Mutating a nanobody against a Flavobacteriales thioredoxin

The target was the thiol reductase thioredoxin from Flavobacteriales: MFVEANADDLKTKIEEHQKVMVQYGATWCGNCKITKPKFKRFSREHEDILFIYVDAEKYPESRQLANVSNLPTFASFKNGKLVEEAQGNKIETIEQVLNAIASN

The starting binder was this 124-residue nanobody: QVQLVESGGGSVQAGGSLRLSCAASGSISSFNTLAWFRQAPGKGREGVAVIFDGETTYDAVKGRFTISQDNAKNTLYLQMNSLKPEDTAMYYCAALKIDPDREGYGYSIDDFYWGQGTQVTVSS

In silico complex, binder last:
């Protein structure tokens, strides 16, 4: 399942769902536009994982749940805790972060 | 090195219009990301409208503001209609060349070339 965050509520989402996969982005971030379709595609292959796109500039509390120093940043959460994060614009970056929570 | 200079700001009544211009000292066609940001007192700088690869990819106030570029004049524009007091802010133009192939590196807001800003004040 894929959603775009419309509120600063990622903390609530990671508490409500066992597995959460996040792409942090911003309106100015061209690489985020490139990675977003790839991120959405993975959500179709992992129906047990909530995929969330979060604007890290609009939603500072959600940004603080990971180390978001530049964009895009991918983060994965399991049982309310950050498991993996990485920065980059390649599909392999998304896979690295996703695979940390996709098993089990 | 590019310099960006905004103009067209000023005071206007609610419901009014302004057109902001951003003149570039170099070719704006060498950037694939062109944007207007704004910053109200006591708030962070926020994106208002963005062009990426020649397409408008963001519009924070849907339908009220229109971003455009004129490559022949090296100028970026923001047409602001139906202005509200909450639009009161310093408006900045910004430019960035995002490389989609750069491995392992992202971009931050500090990577932009920034103008000095032009003030827009909307009274009720």
């Amino acid at each position: 399942m894929f959603v775009e965050a419309n509120a600063d509520d990622l903390k609530t989402k990671i508490e409500e769902h066992q597995k959460v996969m996040v792409q942090y982005g911003a309106t100015w971030c061209g690489n985020c536009k490139i990675t977003k379709p790839k991120f959405k595609r993975f959500s179709r292959e992992h129906e047990d994982i909530l995929f969330i796109y979060v604007d890290a500039e609009k939603y500072p509390e959600s940004r603080q749940l990971a180390n978001v120093s530049n964009l895009p940043t991918f983060a994965s959460f399991k049982n309310g805790k950050l498991v993996e994060e990485a920065q980059g614009n390649k599909i392999e970056t998304i896979e690295q972060v996703l695979n940390a929570i996709a098993s089990n | 090195q590019v310099q960006l200079v905004e103009s067209g700001g000023g005071s206007v009544q609610a419901g009014g219009s302004l057109r902001l211009s951003c003149a570039a000292s170099g070719s704006i066609s060498s950037f694939n990301t062109l944007a207007w940001f704004r910053q109200a007192p006591g708030k962070g700088r926020e994106g208002v409208a963005v062009i990426f690869d020649g397409e408008t990819t963001y519009d924070a106030v849907k339908g009220r503001f229109t971003i455009s570029q004129d490559n022949a004049k090296n100028t970026l524009y923001l047409q602001m209609n139906s202005l509200k007091p909450e639009d009161t802010a310093m408006y900045y133009c910004a430019a960035l060349k995002i490389d989609p192939d750069r491995e392992g590196y992202g971009y931050s807001i500090d990577d932009f070339y920034w103008g000095q800003g032009t003030q827009v004040t909307v009274s009720s």

The site centered on the target's W28, in a loop just ahead of the helix carrying G30, N31, K33 and I34, with loops around L71 and N89 nearby. The nanobody began with F37, V50, Y107 and F112 against the target's W28. Numbering runs sequentially along each chain.

All structures and changes in binding came from computational prediction, and none was measured experimentally. Each mutant was compared with the parent, the best design up to that point.

The first mutant was F52Q+Y107R. In CDR2, F52 had rested on the target's G30, while Y107 in CDR3 had packed against its W28 and shared a backbone hydrogen bond with its L71. The calculation disfavored the pair and gave no reliable binding geometry. Replacing aromatic rings with flexible polar chains probably cost packing, though either mutation could have been responsible.

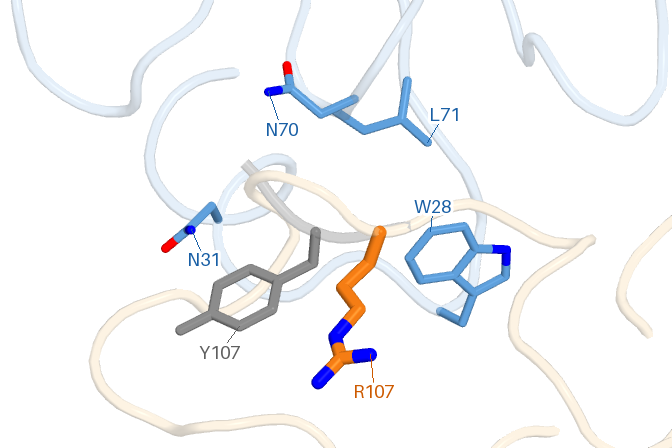
Y107R is shown with target residues W28, N31, N70 and L71, with the old side chain gray, the new one orange and the target's residues blue. Throughout, dashed lines are the polar contacts of just the one model drawn; the text follows the consensus of the predictions, so the two can differ.

Next came E103P in CDR3, where the glutamate had lain against the target's K90. Predicted affinity was essentially unchanged, and the parent stayed. Proline only grazed K90, but the backbone of the nanobody's P100 gained a hydrogen bond to that lysine, perhaps compensating.

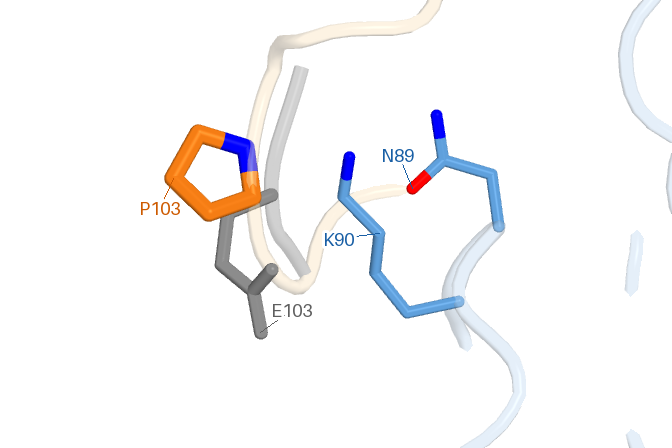
E103P is shown with the target's N89 and K90.

D99G+I109L altered two CDR3 residues with only faint contacts, D99 to the target's N31 and N89, and I109 to its W28 and E57. The calculation favored this mutant, which became the parent. G99 made no lasting contact, whereas L109 packed on W28. The nanobody's F52 and D59 gained packing on the target's I34 and T27, respectively, while its Y58 left T27 and its P100 lost a hydrogen bond to N89. Leucine may have fitted the tryptophan better, or glycine may have relaxed the loop; they were not tested separately.

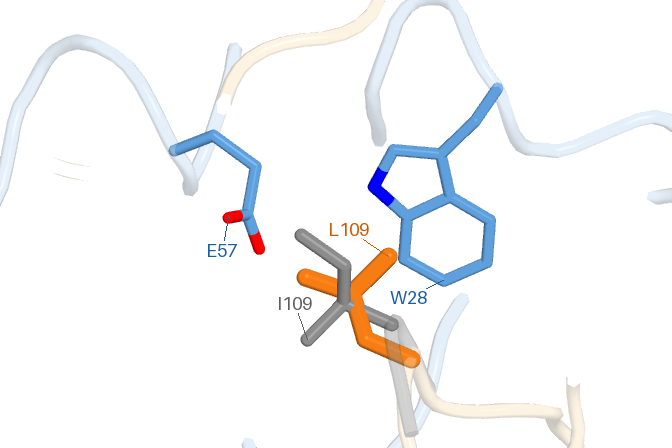
I109L is shown with the target's W28 and E57.

S108N changed a CDR3 serine that had brushed the target's W28, S69 and N70. Predicted affinity was lower. Asparagine still only skimmed W28 and S69, and the nanobody's Y58 replaced D59 against the target's T27. These small shifts did not clearly explain the loss.

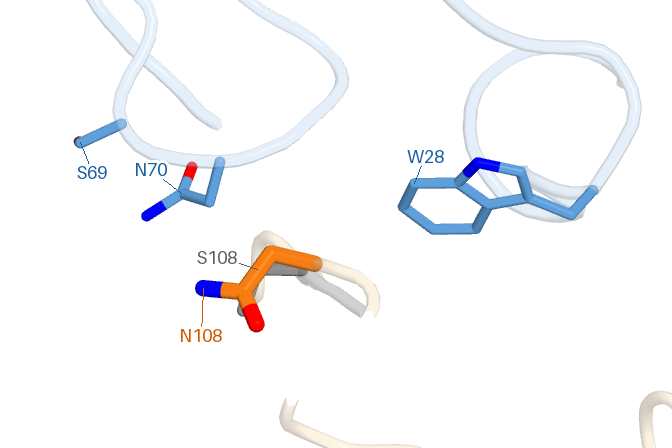
S108N is shown with the target's W28, S69 and N70.

With F52H, the mutation fell on a ring that now covered the target's G30 and I34. It was strongly disfavored by the calculation, and the model could not place the nanobody with confidence. Histidine is smaller and more polar than phenylalanine, and presumably suited this nonpolar patch poorly.

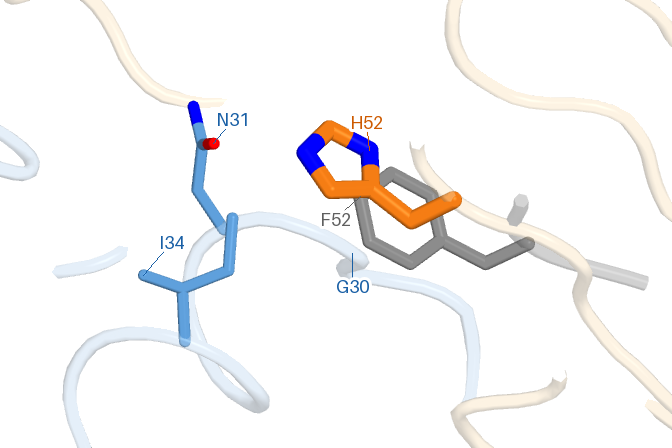
F52H is shown with the target's G30, N31 and I34.

F52Y+S108N combined two positions, the phenylalanine on the target's G30 and I34 and the serine at the edge of its W28, S69 and N70. Predicted affinity was much lower, with no dependable arrangement of the complex. S108N alone had cost less, suggesting that tyrosine added to the penalty in this combination.

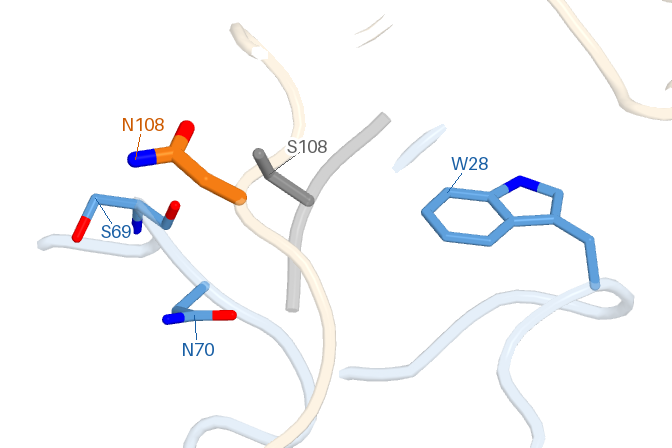
S108N is shown with the target's W28, S69 and N70.

In E103H+G106W, both mutations lay in CDR3. E103 had a backbone hydrogen bond to the target's N89 in this parent, and G106 sat lightly against its N70, L71, P72 and G88. The calculation heavily disfavored the mutant and left its placement uncertain. Tryptophan plausibly lacked room between those target loops, although histidine may have contributed.

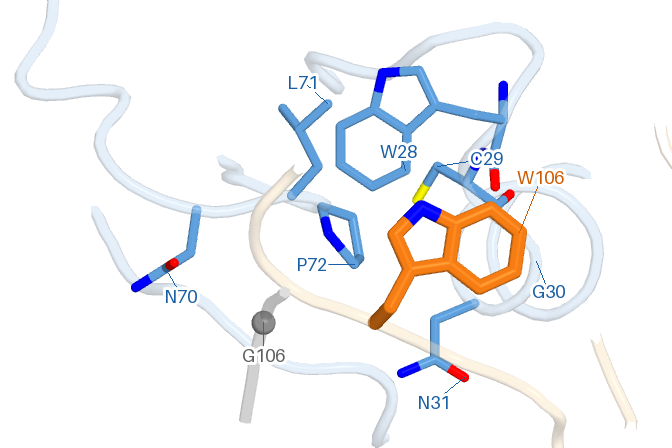
G106W, laid onto the parent's pose, is shown with the target's W28, C29, G30, N31, N70, L71 and P72.

V50F replaced a CDR2 valine that had packed against the target's W28. Predicted affinity fell sharply, and no trustworthy complex emerged. Other nanobody side chains already surrounded the tryptophan, so an added ring may have crowded it.

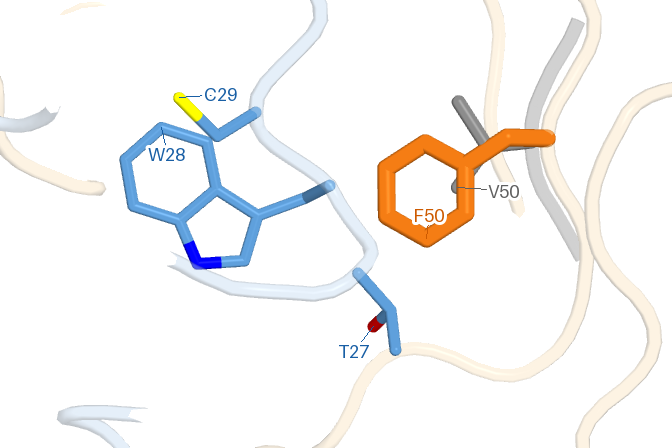
V50F, laid onto the parent's pose, is shown with the target's T27, W28 and C29.

Then came G104L+S108A in CDR3. G104 had skirted the target's Q87 through K90, and S108 its W28, S69 and N70. This pair was strongly disfavored by the calculation, with no convincing docked structure. Leucine may have been a poor neighbor for that polar stretch, or the serine hydroxyl may have mattered.

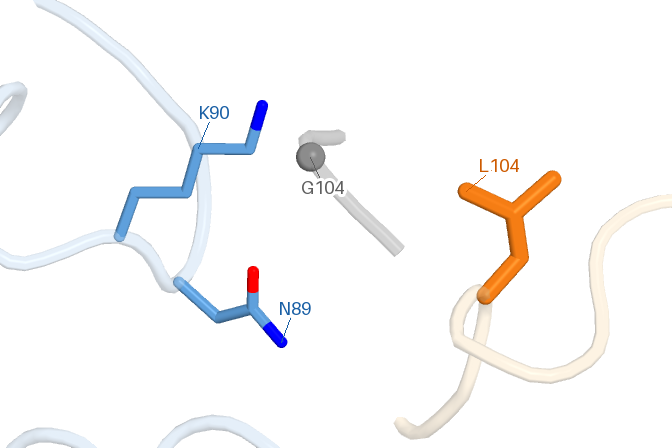
G104L, laid onto the parent's pose, is shown with the target's N89 and K90.

T33E was in CDR1, where threonine had made only glancing contact with the target's W28. Predicted affinity was higher, and the mutation was carried forward. Glutamate hydrogen-bonded to the backbone of the target's G30. The nanobody's F52 gained packing on the target's N31, its Y107 settled on W28, and its Y58 displaced D59 at T27. Backbone NH groups at the start of a helix are good partners for a carboxylate, and the longer side chain probably brought one within reach.

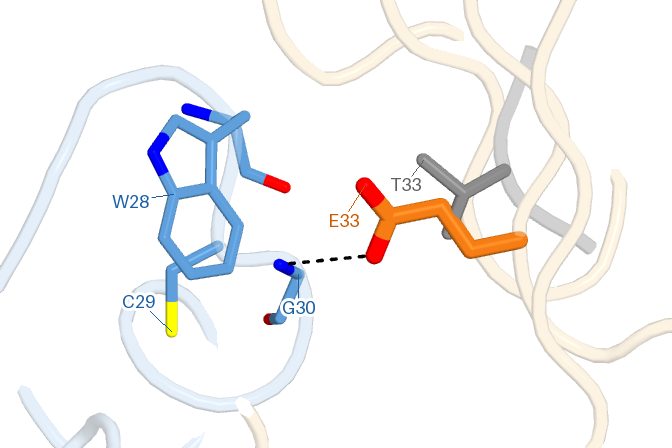
T33E is shown with the target's W28, C29 and G30.

F52Y was then made alone on this parent, where phenylalanine touched the target's G30, N31 and I34. The calculation was indifferent, so F52 remained. Tyrosine kept the packing on G30 and I34 and hydrogen-bonded to N31, while the nanobody's V50 lost contact with the target's W28. Gain and loss may have canceled. Unlike the earlier tyrosine mutant, this one had E33 and S108, so tolerance seemed to depend on context.

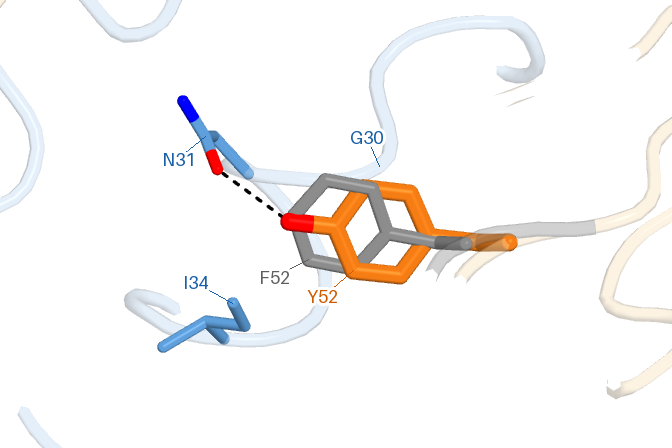
F52Y is shown with the target's G30, N31 and I34.

G104E replaced a CDR3 glycine whose backbone now hydrogen-bonded to the target's N89. It was favored by the calculation and became the parent. E104 formed a salt bridge with the target's K90. Beside it, E103 gained hydrogen bonds to the target's N89, including a backbone pairing, and the backbone of Y105 bonded to the target's N70, although V50 came off W28. The complementary charge likely anchored the loop in a way leucine could not.

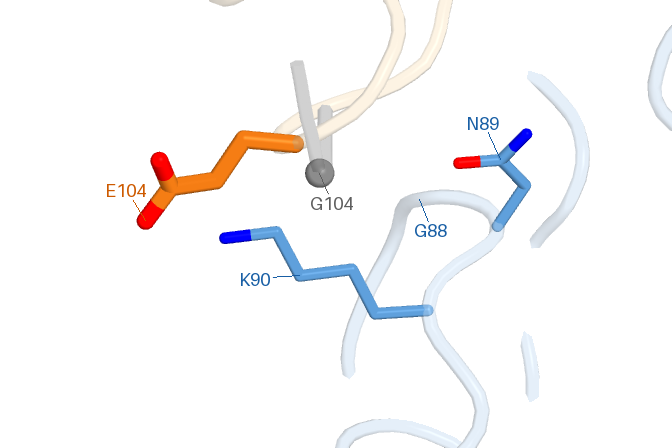
G104E is shown with the target's G88, N89 and K90.

One residue along, Y105P changed the tyrosine whose backbone bonded to the target's N70. Predicted affinity was far lower. Proline merely brushed the target's G88, and the nanobody's E103 lost its bonds to N89, even as its E104 found a hydrogen bond to the target's T93. Proline lacks a backbone NH and restricts the chain, which probably pulled the loop out of register.

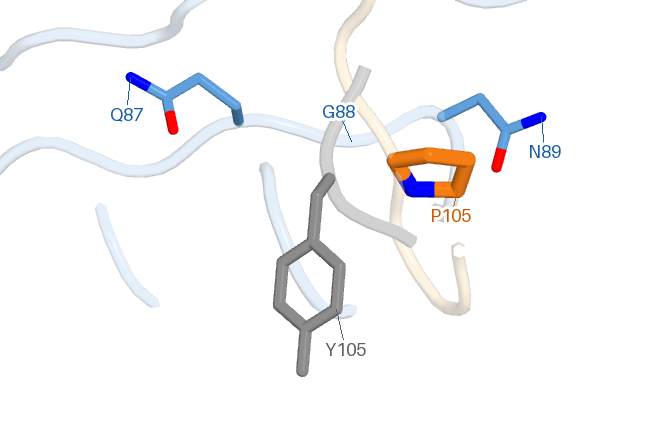
Y105P is shown with the target's Q87, G88 and N89.

D59H involved a CDR2 aspartate with no persistent target contact in this parent. Predicted affinity held about level, and the mutation was not kept. Histidine packed on the target's T27 as the nanobody's Y58 left it, apparently an even exchange.

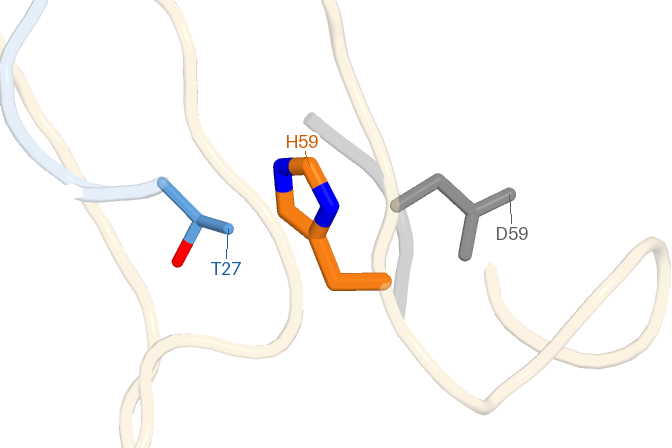
D59H is shown with the target's T27.

Y107I replaced a tyrosine that by now packed on the target's W28, C29 and N31, hydrogen-bonded to the backbone of G30 and N31, and paired backbones with L71. The calculation disfavored it. Isoleucine preserved the W28, C29 and L71 contacts but lost those to G30 and N31. The nanobody's E103 and G106 also gave up a hydrogen bond each, to the target's N89 and N70. Tyrosine's reach and hydroxyl seemed to supply what hydrophobic bulk alone could not.

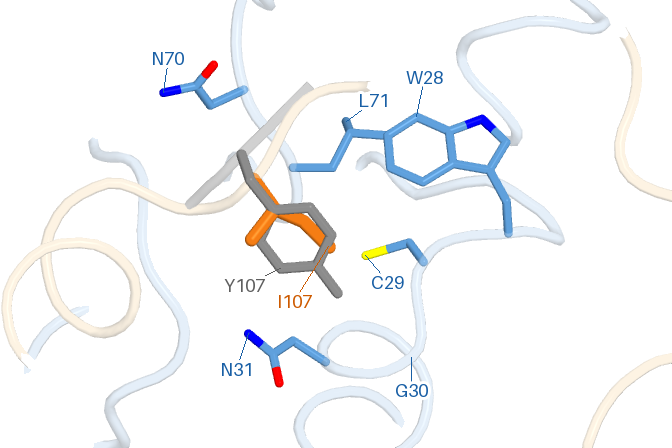
Y107I is shown with the target's W28, C29, G30, N31, N70 and L71.

E33I changed the CDR1 glutamate bonded to the backbone of the target's G30. Predicted affinity dropped steeply. Isoleucine scarcely reached the target's W28 and G30. The nanobody's V50 returned to W28 and the backbone of its R102 bonded to the target's N31, while its G106 lost the bond to N70. Like the original threonine, isoleucine is branched and uncharged, which supported the idea that the carboxylate mattered.

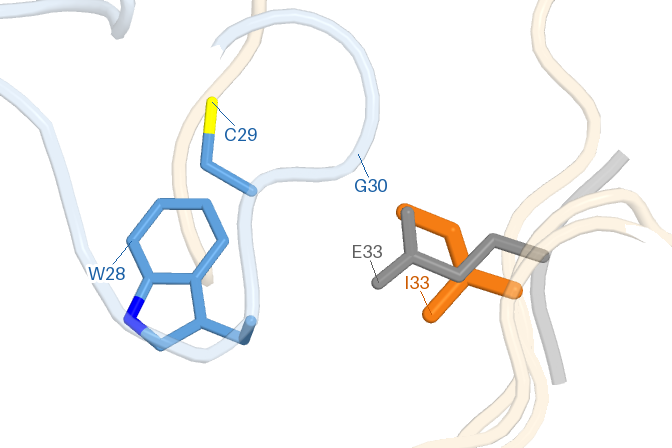
E33I is shown with the target's W28, C29 and G30.

The best design overall was T33E+D99G+G104E+I109L, with a confidently modelled interface and much higher predicted affinity than the start: QVQLVESGGGSVQAGGSLRLSCAASGSISSFNELAWFRQAPGKGREGVAVIFDGETTYDAVKGRFTISQDNAKNTLYLQMNSLKPEDTAMYYCAALKIGPDREEYGYSLDDFYWGQGTQVTVSS

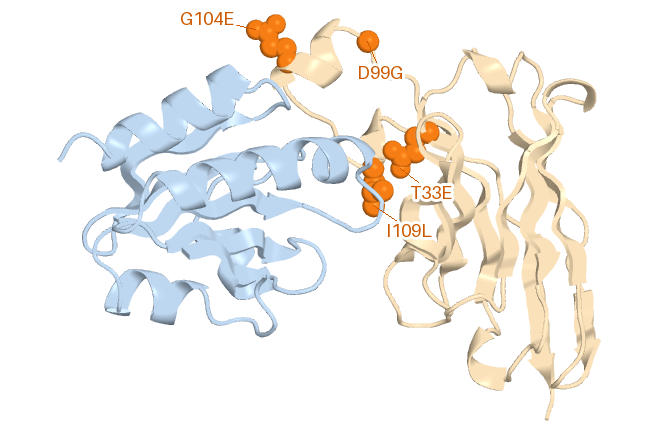
The final complex is shown with the target pale blue, the nanobody pale orange and the side chains that differ from the start as orange spheres.

For this target, the predictions favored a hydrophobic cradle around its W28, built from the nanobody's F37, Y107, L109 and F112, with valine preferred to phenylalanine at position 50. They favored tyrosine at 107 for both packing and hydrogen bonding, and phenylalanine at 52 over the target's G30 and I34, with tyrosine tolerated in one setting. Around that core they favored glutamate at 33, facing the target's G30 backbone, and at 104, facing its K90, along with a CDR3 backbone from 103 to 107 able to bond to the target's N89, N70 and L71. The nanobody's T57 and Y58 lined the rim at the target's K33 and T27.

The predictions argued against histidine at nanobody position 52, isoleucine at 33 or 107, proline at 105 and asparagine at 108. Bulk at 106 and leucine at 104 were also suspect, although each was seen only alongside another mutation.